# Building a minibinder against a tRNA-binding domain-containing protein

The surface that the binder covers has two characters. One side is largely nonpolar, with a tryptophan, prolines, alanines and a valine; the other is polar and charged, with an exposed arginine among several acidic residues. The target is a tRNA-binding domain-containing protein, and the sequence shown may be one domain of it.

Target sequence: MSDANVPAEISWADFERVLIVAGTVTRVEAFPEARRPAWKVWVDFGPYGERKTSAQIVSLYRPEDLVGRQIVGVINFPEKQVGPFRSQFLLTGFHTDEGVVITTVERPVPNGSRLS

The binder is an 86-residue minibinder that meets this surface with two helices.

Starting binder sequence: SEEEIEELKKAIKILKAIIEMLEEIAKAIRKAIRELAKKQRENNSEEIKKEIQMARKMYNALNIAIFALMVMLEKAKEKLKKAKKQ

Backbone model:
């Protein structure tokens, strides 16, 4: 098995340019206009405000599994139009054969806590 | 038409009932998975691991089915709204 292709090294400054923040899911709705099953997800990022995104996490998560859960998002990407829906952040997770497994915090942190 | 409106109202009521029933089944499966996970942490077993895997597959498939019904429900609601406008 060959080694994975590792991108070029980054600086601490490069890492700090990515704003990675914990937030709490406040609202989940079906996204029927999406090409694949997706939830629309609203997240309270504390001082950074409420932001929304869509995520293909329907197989692993029901709305009640998501509402009230803390997640980890990247909030300083440009907004992206996905059909009629404007996605405002990246909900982080891991792709698996069963679907996307989202990230969380091991124990509660204030909304808006920055990952470093 | 009035007939179309009544048929849409019936369809919506039926879809809501089916979704609610399936959501209760999904909730029960999720609870079972949590209990199995507790047992696995206390007493690591290949048999319990297989049970968890099977239950997760059932849960995932049910989640997709419920989502499909939710889309059907939203479409029926939109049709009803249009039918009430003529």

Every structure here is modelled, and every effect is read from a model's computed judgement of the interface; nothing is measured.

In the starting model, the binder's helix 2 does most of the work. Phe67 lies against the target's Ala30, Pro37, Ala38, Trp39 and Val58, with Met70 on Trp39 and Val71 on Pro32. Asn63 hydrogen-bonds through its side chain to the backbone of the target's Ser59. Tyr59 and Ile66 touch the target's Arg62. From helix 1, Glu23 pairs with Arg62 and Arg30 with Asp65. Each trial below changes the parent sequence, meaning the best design so far.

## Trial 1: I66V and M70R

With I66V and M70R, the predicted affinity of the binder for the target falls, and the parent sequence stays. Ile66 had rested on the target's Arg62 and Met70 on its Trp39. The model places neither new side chain with confidence. Arginine's charge probably suits the tryptophan surface less well than methionine, but the pair is not separated here.

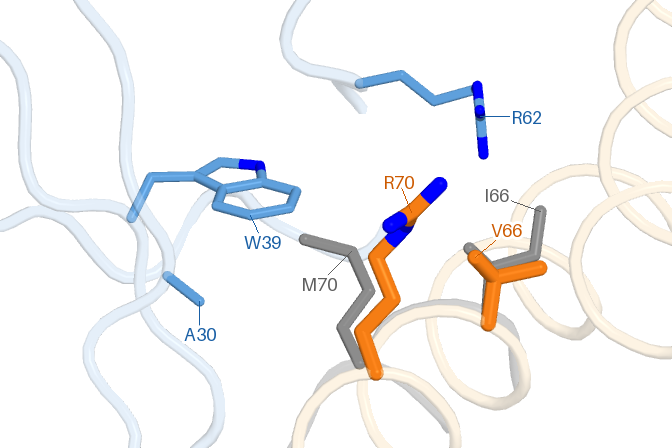
Close-up of M70R and I66V near the target's Ala30, Trp39 and Arg62, with old side chains gray, new ones orange and target residues blue. These views use one predicted model apiece and draw its polar contacts as dashes; the text follows the consensus of the predictions, so the two can differ.

## Trial 2: A26I and R30P

Entry for the A26I and R30P variant of this binder. Verdict: impaired binder, by prediction, so the parent sequence stays. Ala26 only grazes the target's Arg62, while Arg30 forms a salt bridge with Asp65. The variant's contacts cannot be read reliably. Proline removes the positive charge and tends to disrupt a helix, a likely reason for the loss, though A26I may contribute.

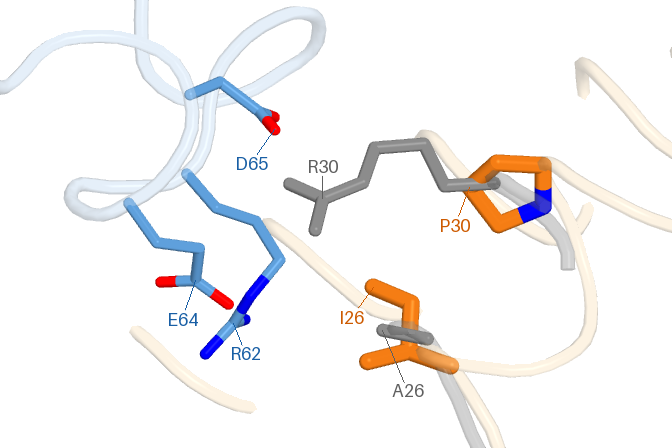
Close-up of R30P and A26I, with the target's Arg62, Glu64 and Asp65.

## Trial 3: Y59E and N60R

If Y59E and N60R go ahead, the parent sequence is predicted to be outperformed as a binder of the target; both mutations are carried forward. Tyr59 had touched the target's Arg62 and hydrogen-bonded to Asp65; Glu59 instead forms a salt bridge with Arg62. Asn60 had met Ser59; Arg60 now reaches Leu60 and pairs with Glu98. Asn63 also gains a hydrogen bond to Arg62, while the binder's Glu23 loses its salt bridge there. Better charge matching at both positions probably explains the gain.

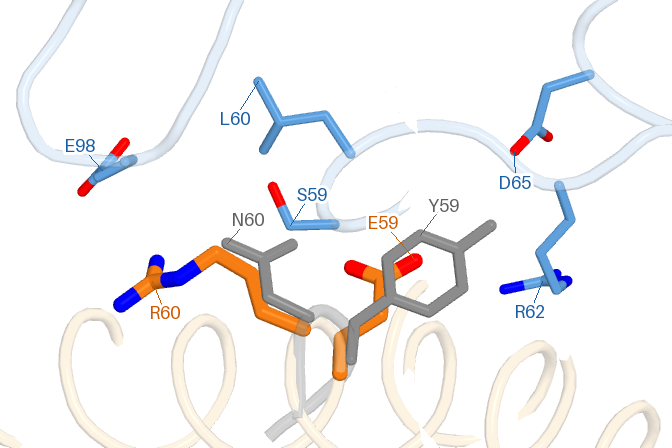
Close-up of N60R and Y59E, with the target's Ser59, Leu60, Arg62, Asp65 and Glu98.

## Trial 4: E23D and F67N

With E23D and F67N, the predicted affinity of the binder for the target falls a long way, and the parent sequence stays. Glu23 now sits near the target's Glu64, a like charge, and aspartate keeps that charge. Phe67 covers the nonpolar patch around Trp39. Neither replacement is placed confidently. Asparagine is smaller and polar, so it probably covers that patch poorly, but the two changes are tested only together.

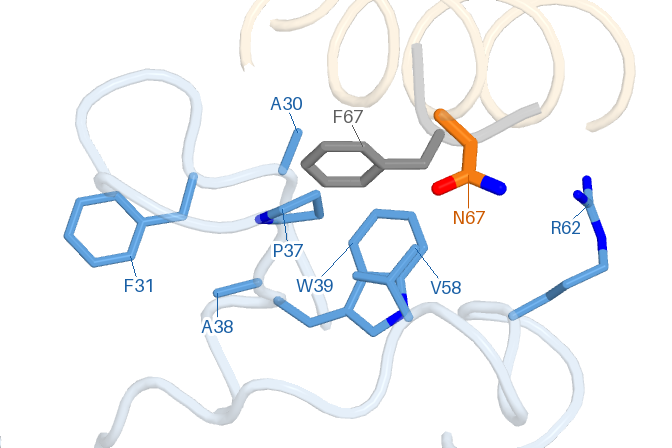
Close-up of F67N, with the target's Ala30, Phe31, Pro37, Ala38, Trp39, Val58 and Arg62.

## Trial 5: N63A and V71L

Entry for the N63A and V71L variant of this binder. Verdict: badly impaired binder, by prediction; the parent sequence stays. Asn63 hydrogen-bonds to the target's Arg62 and to the backbone of Ser59, whereas Val71 makes only light contact with Ala30 and Pro32. The new contacts are uncertain. Alanine cannot make side-chain hydrogen bonds, which may account for part of the loss; the share due to V71L is unknown.

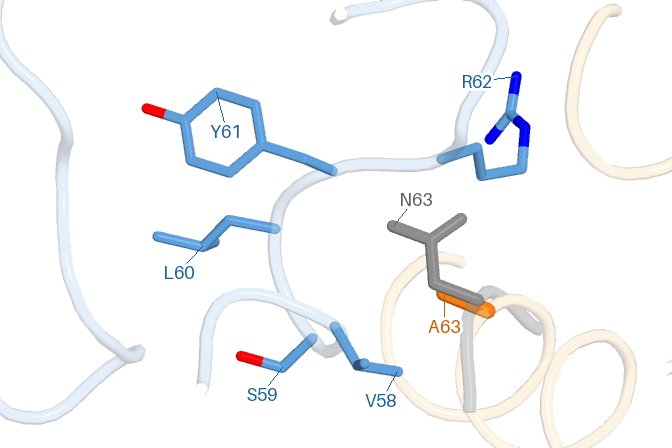
Close-up of N63A, laid onto the earlier design's pose, with the target's Val58, Ser59, Leu60, Tyr61 and Arg62.

## Trial 6: E59D and I66V

If E59D and I66V go ahead, the parent sequence is predicted to be matched as a binder of the target, not beaten, so it stays. Asp59 keeps the salt bridge with the target's Arg62, as expected from its unchanged charge. Val66 loses the steady contact that Ile66 had with Arg62, apparently at little cost. That makes M70R the likelier source of the loss in the first trial, although the parent sequence has changed since.

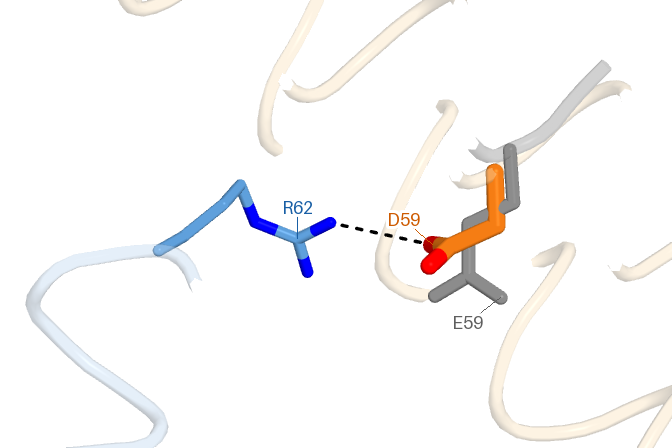
Close-up of E59D, with the target's Arg62.

## Trial 7: R30A and F67R

With R30A and F67R, the predicted affinity of the binder for the target drops sharply, and the parent sequence stays. Arg30 pairs with the target's Asp65 despite lying near the like-charged Arg62; Phe67 covers the patch around Trp39. The model gives no dependable position for either replacement. Alanine gives up a charge where one is useful, and arginine brings one to a nonpolar patch. Either could do the damage.

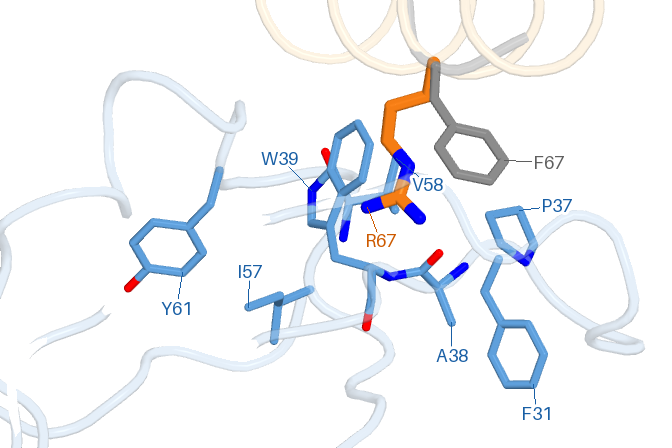
Close-up of F67R, laid onto the earlier design's pose, with the target's Phe31, Pro37, Ala38, Trp39, Ile57, Val58 and Tyr61.

## Trial 8: F67Y

Entry for the F67Y variant of this binder. Verdict: improved binder, by prediction, and Tyr67 is carried forward. The new side chain keeps every contact of Phe67, with the target's Ala30, Pro37, Ala38, Trp39 and Val58. It adds hydrogen bonds to the backbone of Phe31 and Ala38. Tyrosine keeps the aromatic ring and adds a hydroxyl, which probably explains the gain. As a single mutation, this result belongs to position 67 alone.

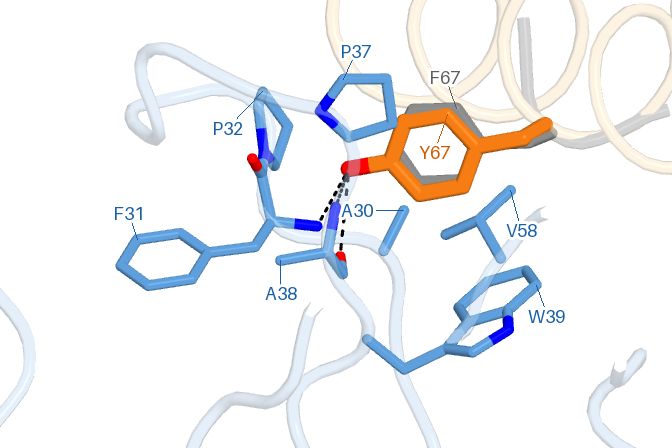
Close-up of F67Y, with the target's Ala30, Phe31, Pro32, Pro37, Ala38, Trp39 and Val58.

## Trial 9: A68K and E74A

If A68K and E74A go ahead, the parent sequence is predicted to be matched as a binder of the target; it stays. Position 68 has no steady target contact before or after. At 74, the glutamate's contact with the target's Pro32 shrinks to a light touch with the smaller alanine. Ile64 gains contact with Val58, which may offset this.

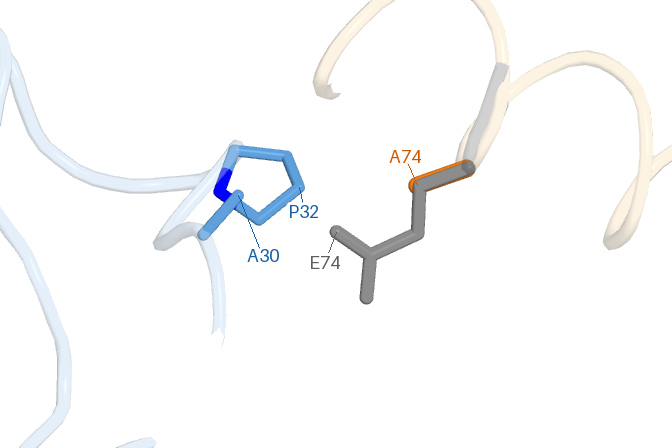
Close-up of E74A, with the target's Ala30 and Pro32.

## Trial 10: K27D, M70Y and K75R

With K27D, M70Y and K75R, the predicted affinity of the binder for the target rises, and all three mutations are carried forward. Lys27 had only brushed the target's Arg62; Asp27 forms a salt bridge with it, though it also lies near the like-charged Glu64. Tyr70 keeps Met70's contact with Trp39 and adds Pro63. Residue 75 touches Pro32 lightly either way. The new charge pair and the aromatic ring are the likelier contributors, but they are not separated.

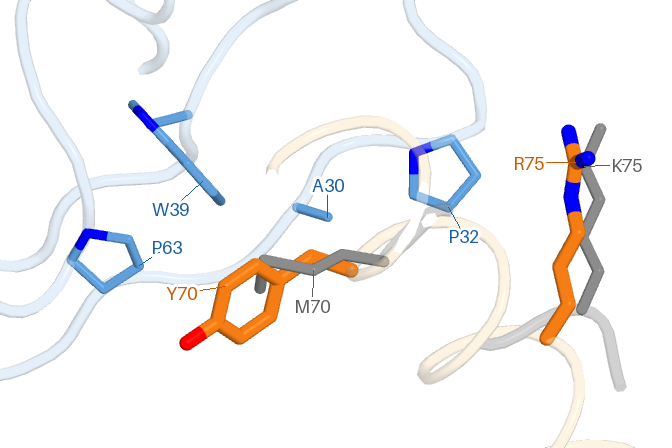
Close-up of M70Y and K75R, with the target's Ala30, Pro32, Trp39 and Pro63.

## Trial 11: E59K and I66L

Entry for the E59K and I66L variant of this binder. Verdict: impaired binder, by prediction; the parent sequence stays. Glu59's salt bridge with the target's Arg62 disappears, and Lys59 only grazes Asp65. Leu66 touches Arg62 less than Ile66 did. Asn63 also loses its hydrogen bond to Arg62, and Tyr70 its contact with Pro63. Putting a positive charge near Arg62 is a probable cause, with I66L not excluded.

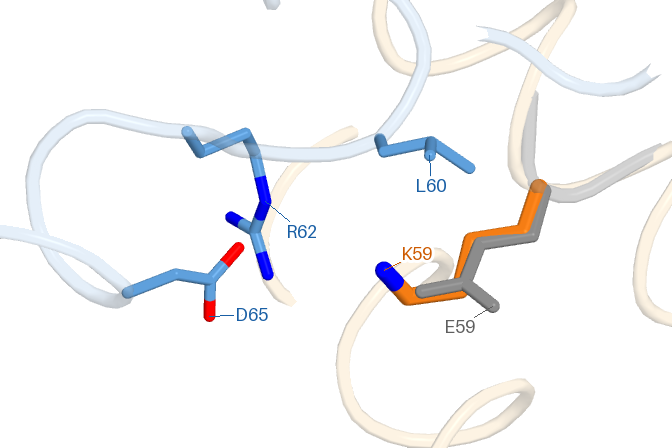
Close-up of E59K, with the target's Leu60, Arg62 and Asp65.

## Trial 12: I14E

If I14E goes ahead, the parent sequence is predicted to be matched as a binder of the target, and it stays. Residue 14, on helix 1, has no steady target contact as isoleucine or as glutamate. Its distance from the interface probably explains the small effect, even for a change from nonpolar to charged.

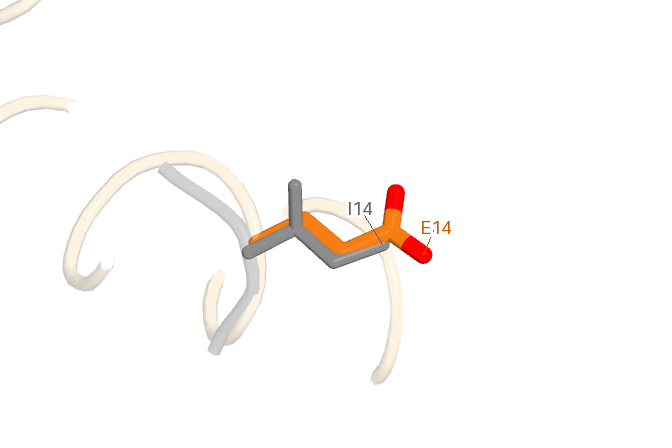
Close-up of I14E, with no target residue close enough to be drawn.

## Trial 13: R30L and Y67W

With R30L and Y67W, the predicted affinity of the binder for the target falls steeply, and the parent sequence stays. Arg30 pairs with the target's Asp65, and Tyr67 combines broad nonpolar contact with hydrogen bonds to the backbone of Phe31 and Ala38. The variant's own contacts remain unresolved. Leucine lacks the charge, and tryptophan is bulkier and lacks the hydroxyl; either change may be responsible.

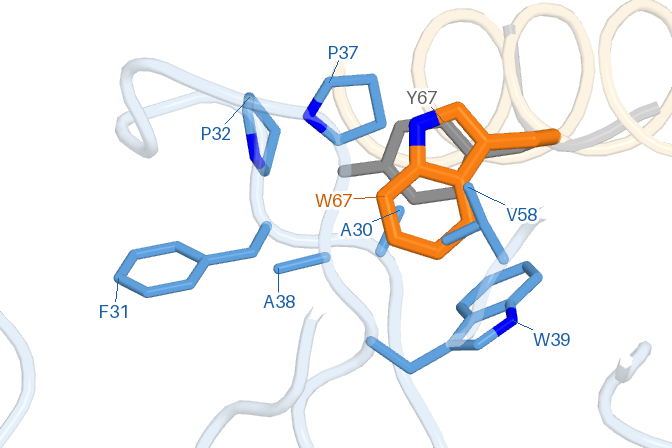
Close-up of Y67W, laid onto the earlier design's pose, with the target's Ala30, Phe31, Pro32, Pro37, Ala38, Trp39 and Val58.

## Trial 14: N63A

Entry for the N63A variant of this binder. Verdict: impaired binder, by prediction, so the parent sequence stays. Ala63 still touches the target's Ser59 but loses the hydrogen bonds to Ser59's backbone and to Arg62. Glu59's salt bridge with Arg62 goes too, as does Arg60's contact with Leu60. The lost polar side chain probably explains the result, and here no second mutation clouds it.

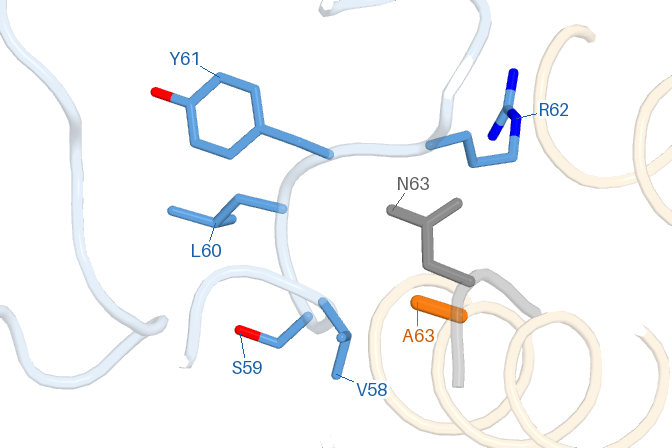
Close-up of N63A, with the target's Val58, Ser59, Leu60, Tyr61 and Arg62.

## Trial 15: A26D and I66P

If A26D and I66P go ahead, the parent sequence is predicted to be by far the better binder of the target, and it stays. Ala26 grazes the target's Arg62, and Ile66 rests on it. Neither replacement has a trustworthy placement. Aspartate's charge could in principle suit Arg62, so proline's tendency to break helix 2 is the likelier problem, though the pair is untested apart.

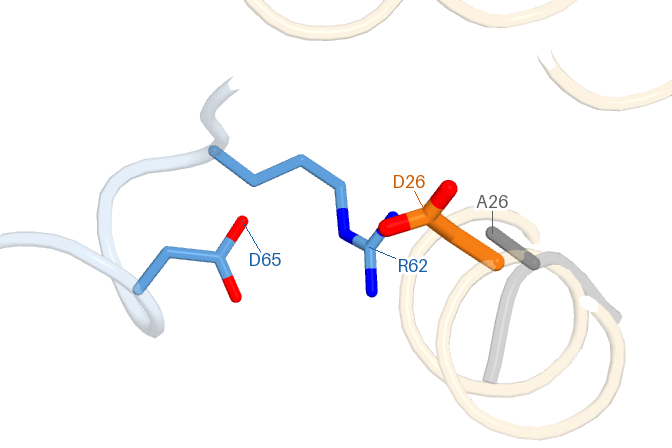
Close-up of A26D, laid onto the earlier design's pose, with the target's Arg62 and Asp65.

## Trial 16: I64H and E78R

With I64H and E78R, the predicted affinity of the binder for the target rises, and both mutations are carried forward. His64 keeps Ile64's contact with the target's Ser59 and adds Val58. Glu78 had no steady contact; Arg78 forms a salt bridge with Glu33, although the like-charged Lys40 is also near. The new charge pair probably helps, but the histidine may share the credit.

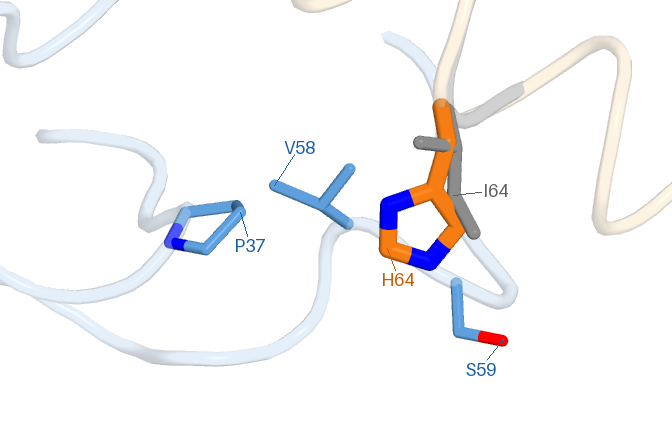
Close-up of I64H, with the target's Pro37, Val58 and Ser59.

## Trial 17: R30K, R60F and E74K

Entry for the R30K, R60F and E74K variant of this binder. Verdict: severely impaired binder, by prediction; the parent sequence stays. Lys30 keeps the salt bridge with the target's Asp65, and Lys74 even gains one with Glu29. Phe60, however, loses Arg60's salt bridge with Glu98 and meets Ser59 instead. Glu59's salt bridge with Arg62 is lost as well. Removing the charge at 60 is the likeliest cause, but not an isolated one.

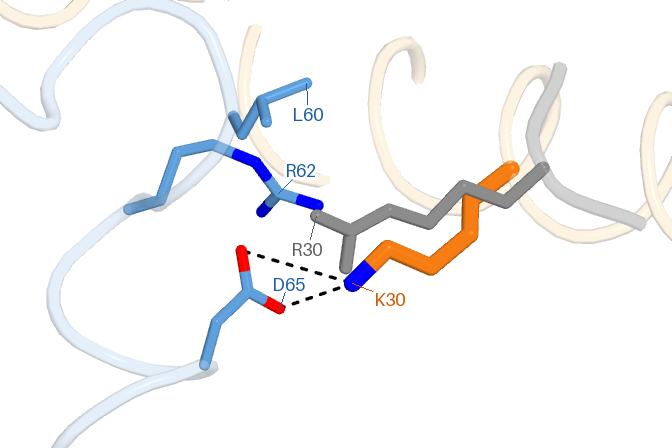
Close-up of R30K, with the target's Leu60, Arg62 and Asp65.

## Trial 18: A11L, L15N and I48L

If A11L, L15N and I48L go ahead, the parent sequence is predicted to be matched as a binder of the target, and it stays. Residues 11 and 15 on helix 1 and 48 on helix 2 have no steady target contact before or after. That probably explains why the changes in size and polarity matter little.

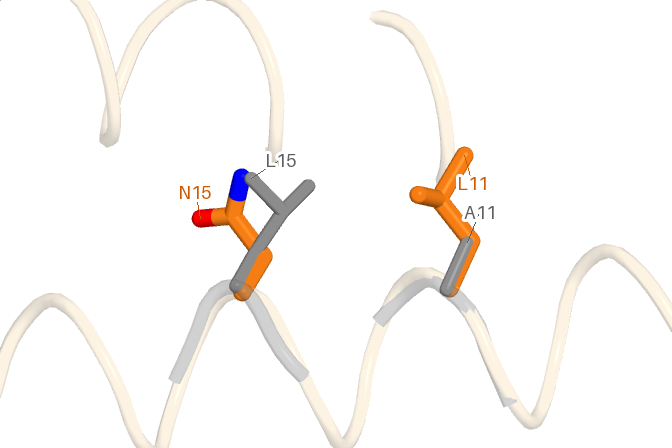
Close-up of A11L and L15N, with no target residue close enough to be drawn.

## Trial 19: K38A, E74A and R78K

With K38A, E74A and R78K, the predicted affinity of the binder for the target falls heavily, and the parent sequence stays. Lys78 keeps the positive charge yet loses Arg78's salt bridge with the target's Glu33. Ala74 loses contact with Pro32, and Glu59 its salt bridge with Arg62. Lys38 never touches the target. The lost charge pairs may contribute, but the contacts do not fully explain so large a drop.

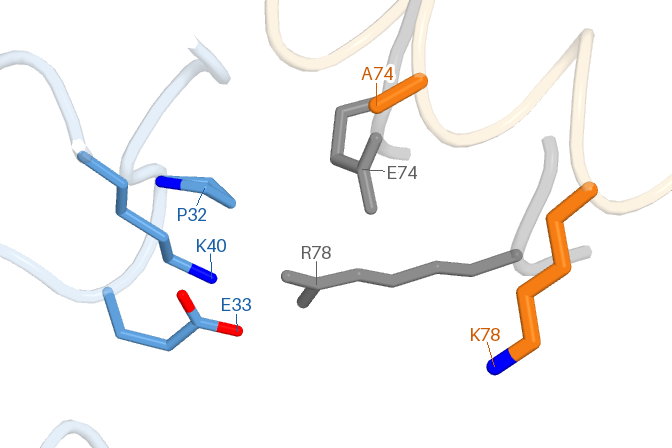
Close-up of R78K and E74A, with the target's Pro32, Glu33 and Lys40.

## The final design

The best design is the parent sequence left after the last trial. It carries K27D, Y59E, N60R, I64H, F67Y, M70Y, K75R and E78R, and is predicted to bind far better than the starting binder.

Final binder sequence: SEEEIEELKKAIKILKAIIEMLEEIADAIRKAIRELAKKQRENNSEEIKKEIQMARKMERALNHAIYALYVMLERAKRKLKKAKKQ

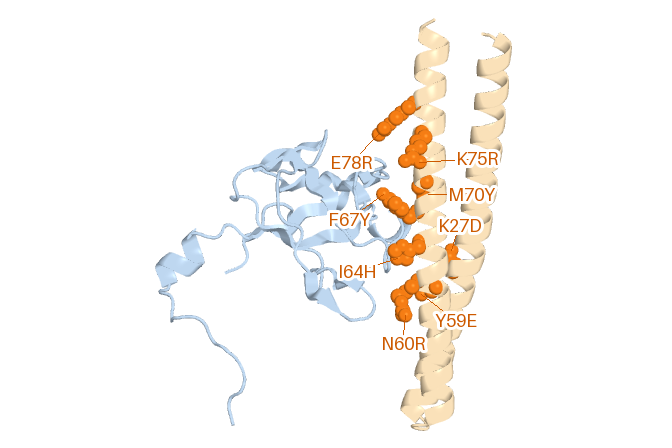
The whole final complex, with the target pale blue, the binder pale orange and the side chains that differ from the start shown as orange spheres.

## What this target wants from a binder

The predictions favor an aromatic side chain with a hydroxyl at binder position 67, against the target's Trp39 patch. Tyrosine outdoes phenylalanine there in a clean comparison. Asparagine, arginine and tryptophan all appear in heavily weakened variants, each alongside another mutation. Tyrosine also looks suitable at 70, next to Trp39 and Pro63.

Around the target's Arg62, the predictions favor acids at 59 and 27 and asparagine at 63. Aspartate seems to serve as well as glutamate at 59, while lysine there accompanies a loss. The value of Asn63 is better supported, because N63A weakens the predicted binding on its own.

Arginine suits positions 30, 60 and 78, facing the target's Asp65, Glu98 and Glu33. Every change tried at 30 coincides with a loss, but always in company, and lysine there keeps the salt bridge. Histidine at 64 is part of a better design, without separate proof of its worth.

Position 66 seems to tolerate valine. Position 74 is unsettled: alanine appears in both a neutral and a much weaker variant. Proline within either helix is best avoided, as is nonpolar bulk in place of a paired charge. Positions far from the target, such as 11, 14, 15 and 48, appear free to vary, with little predicted gain to be found there.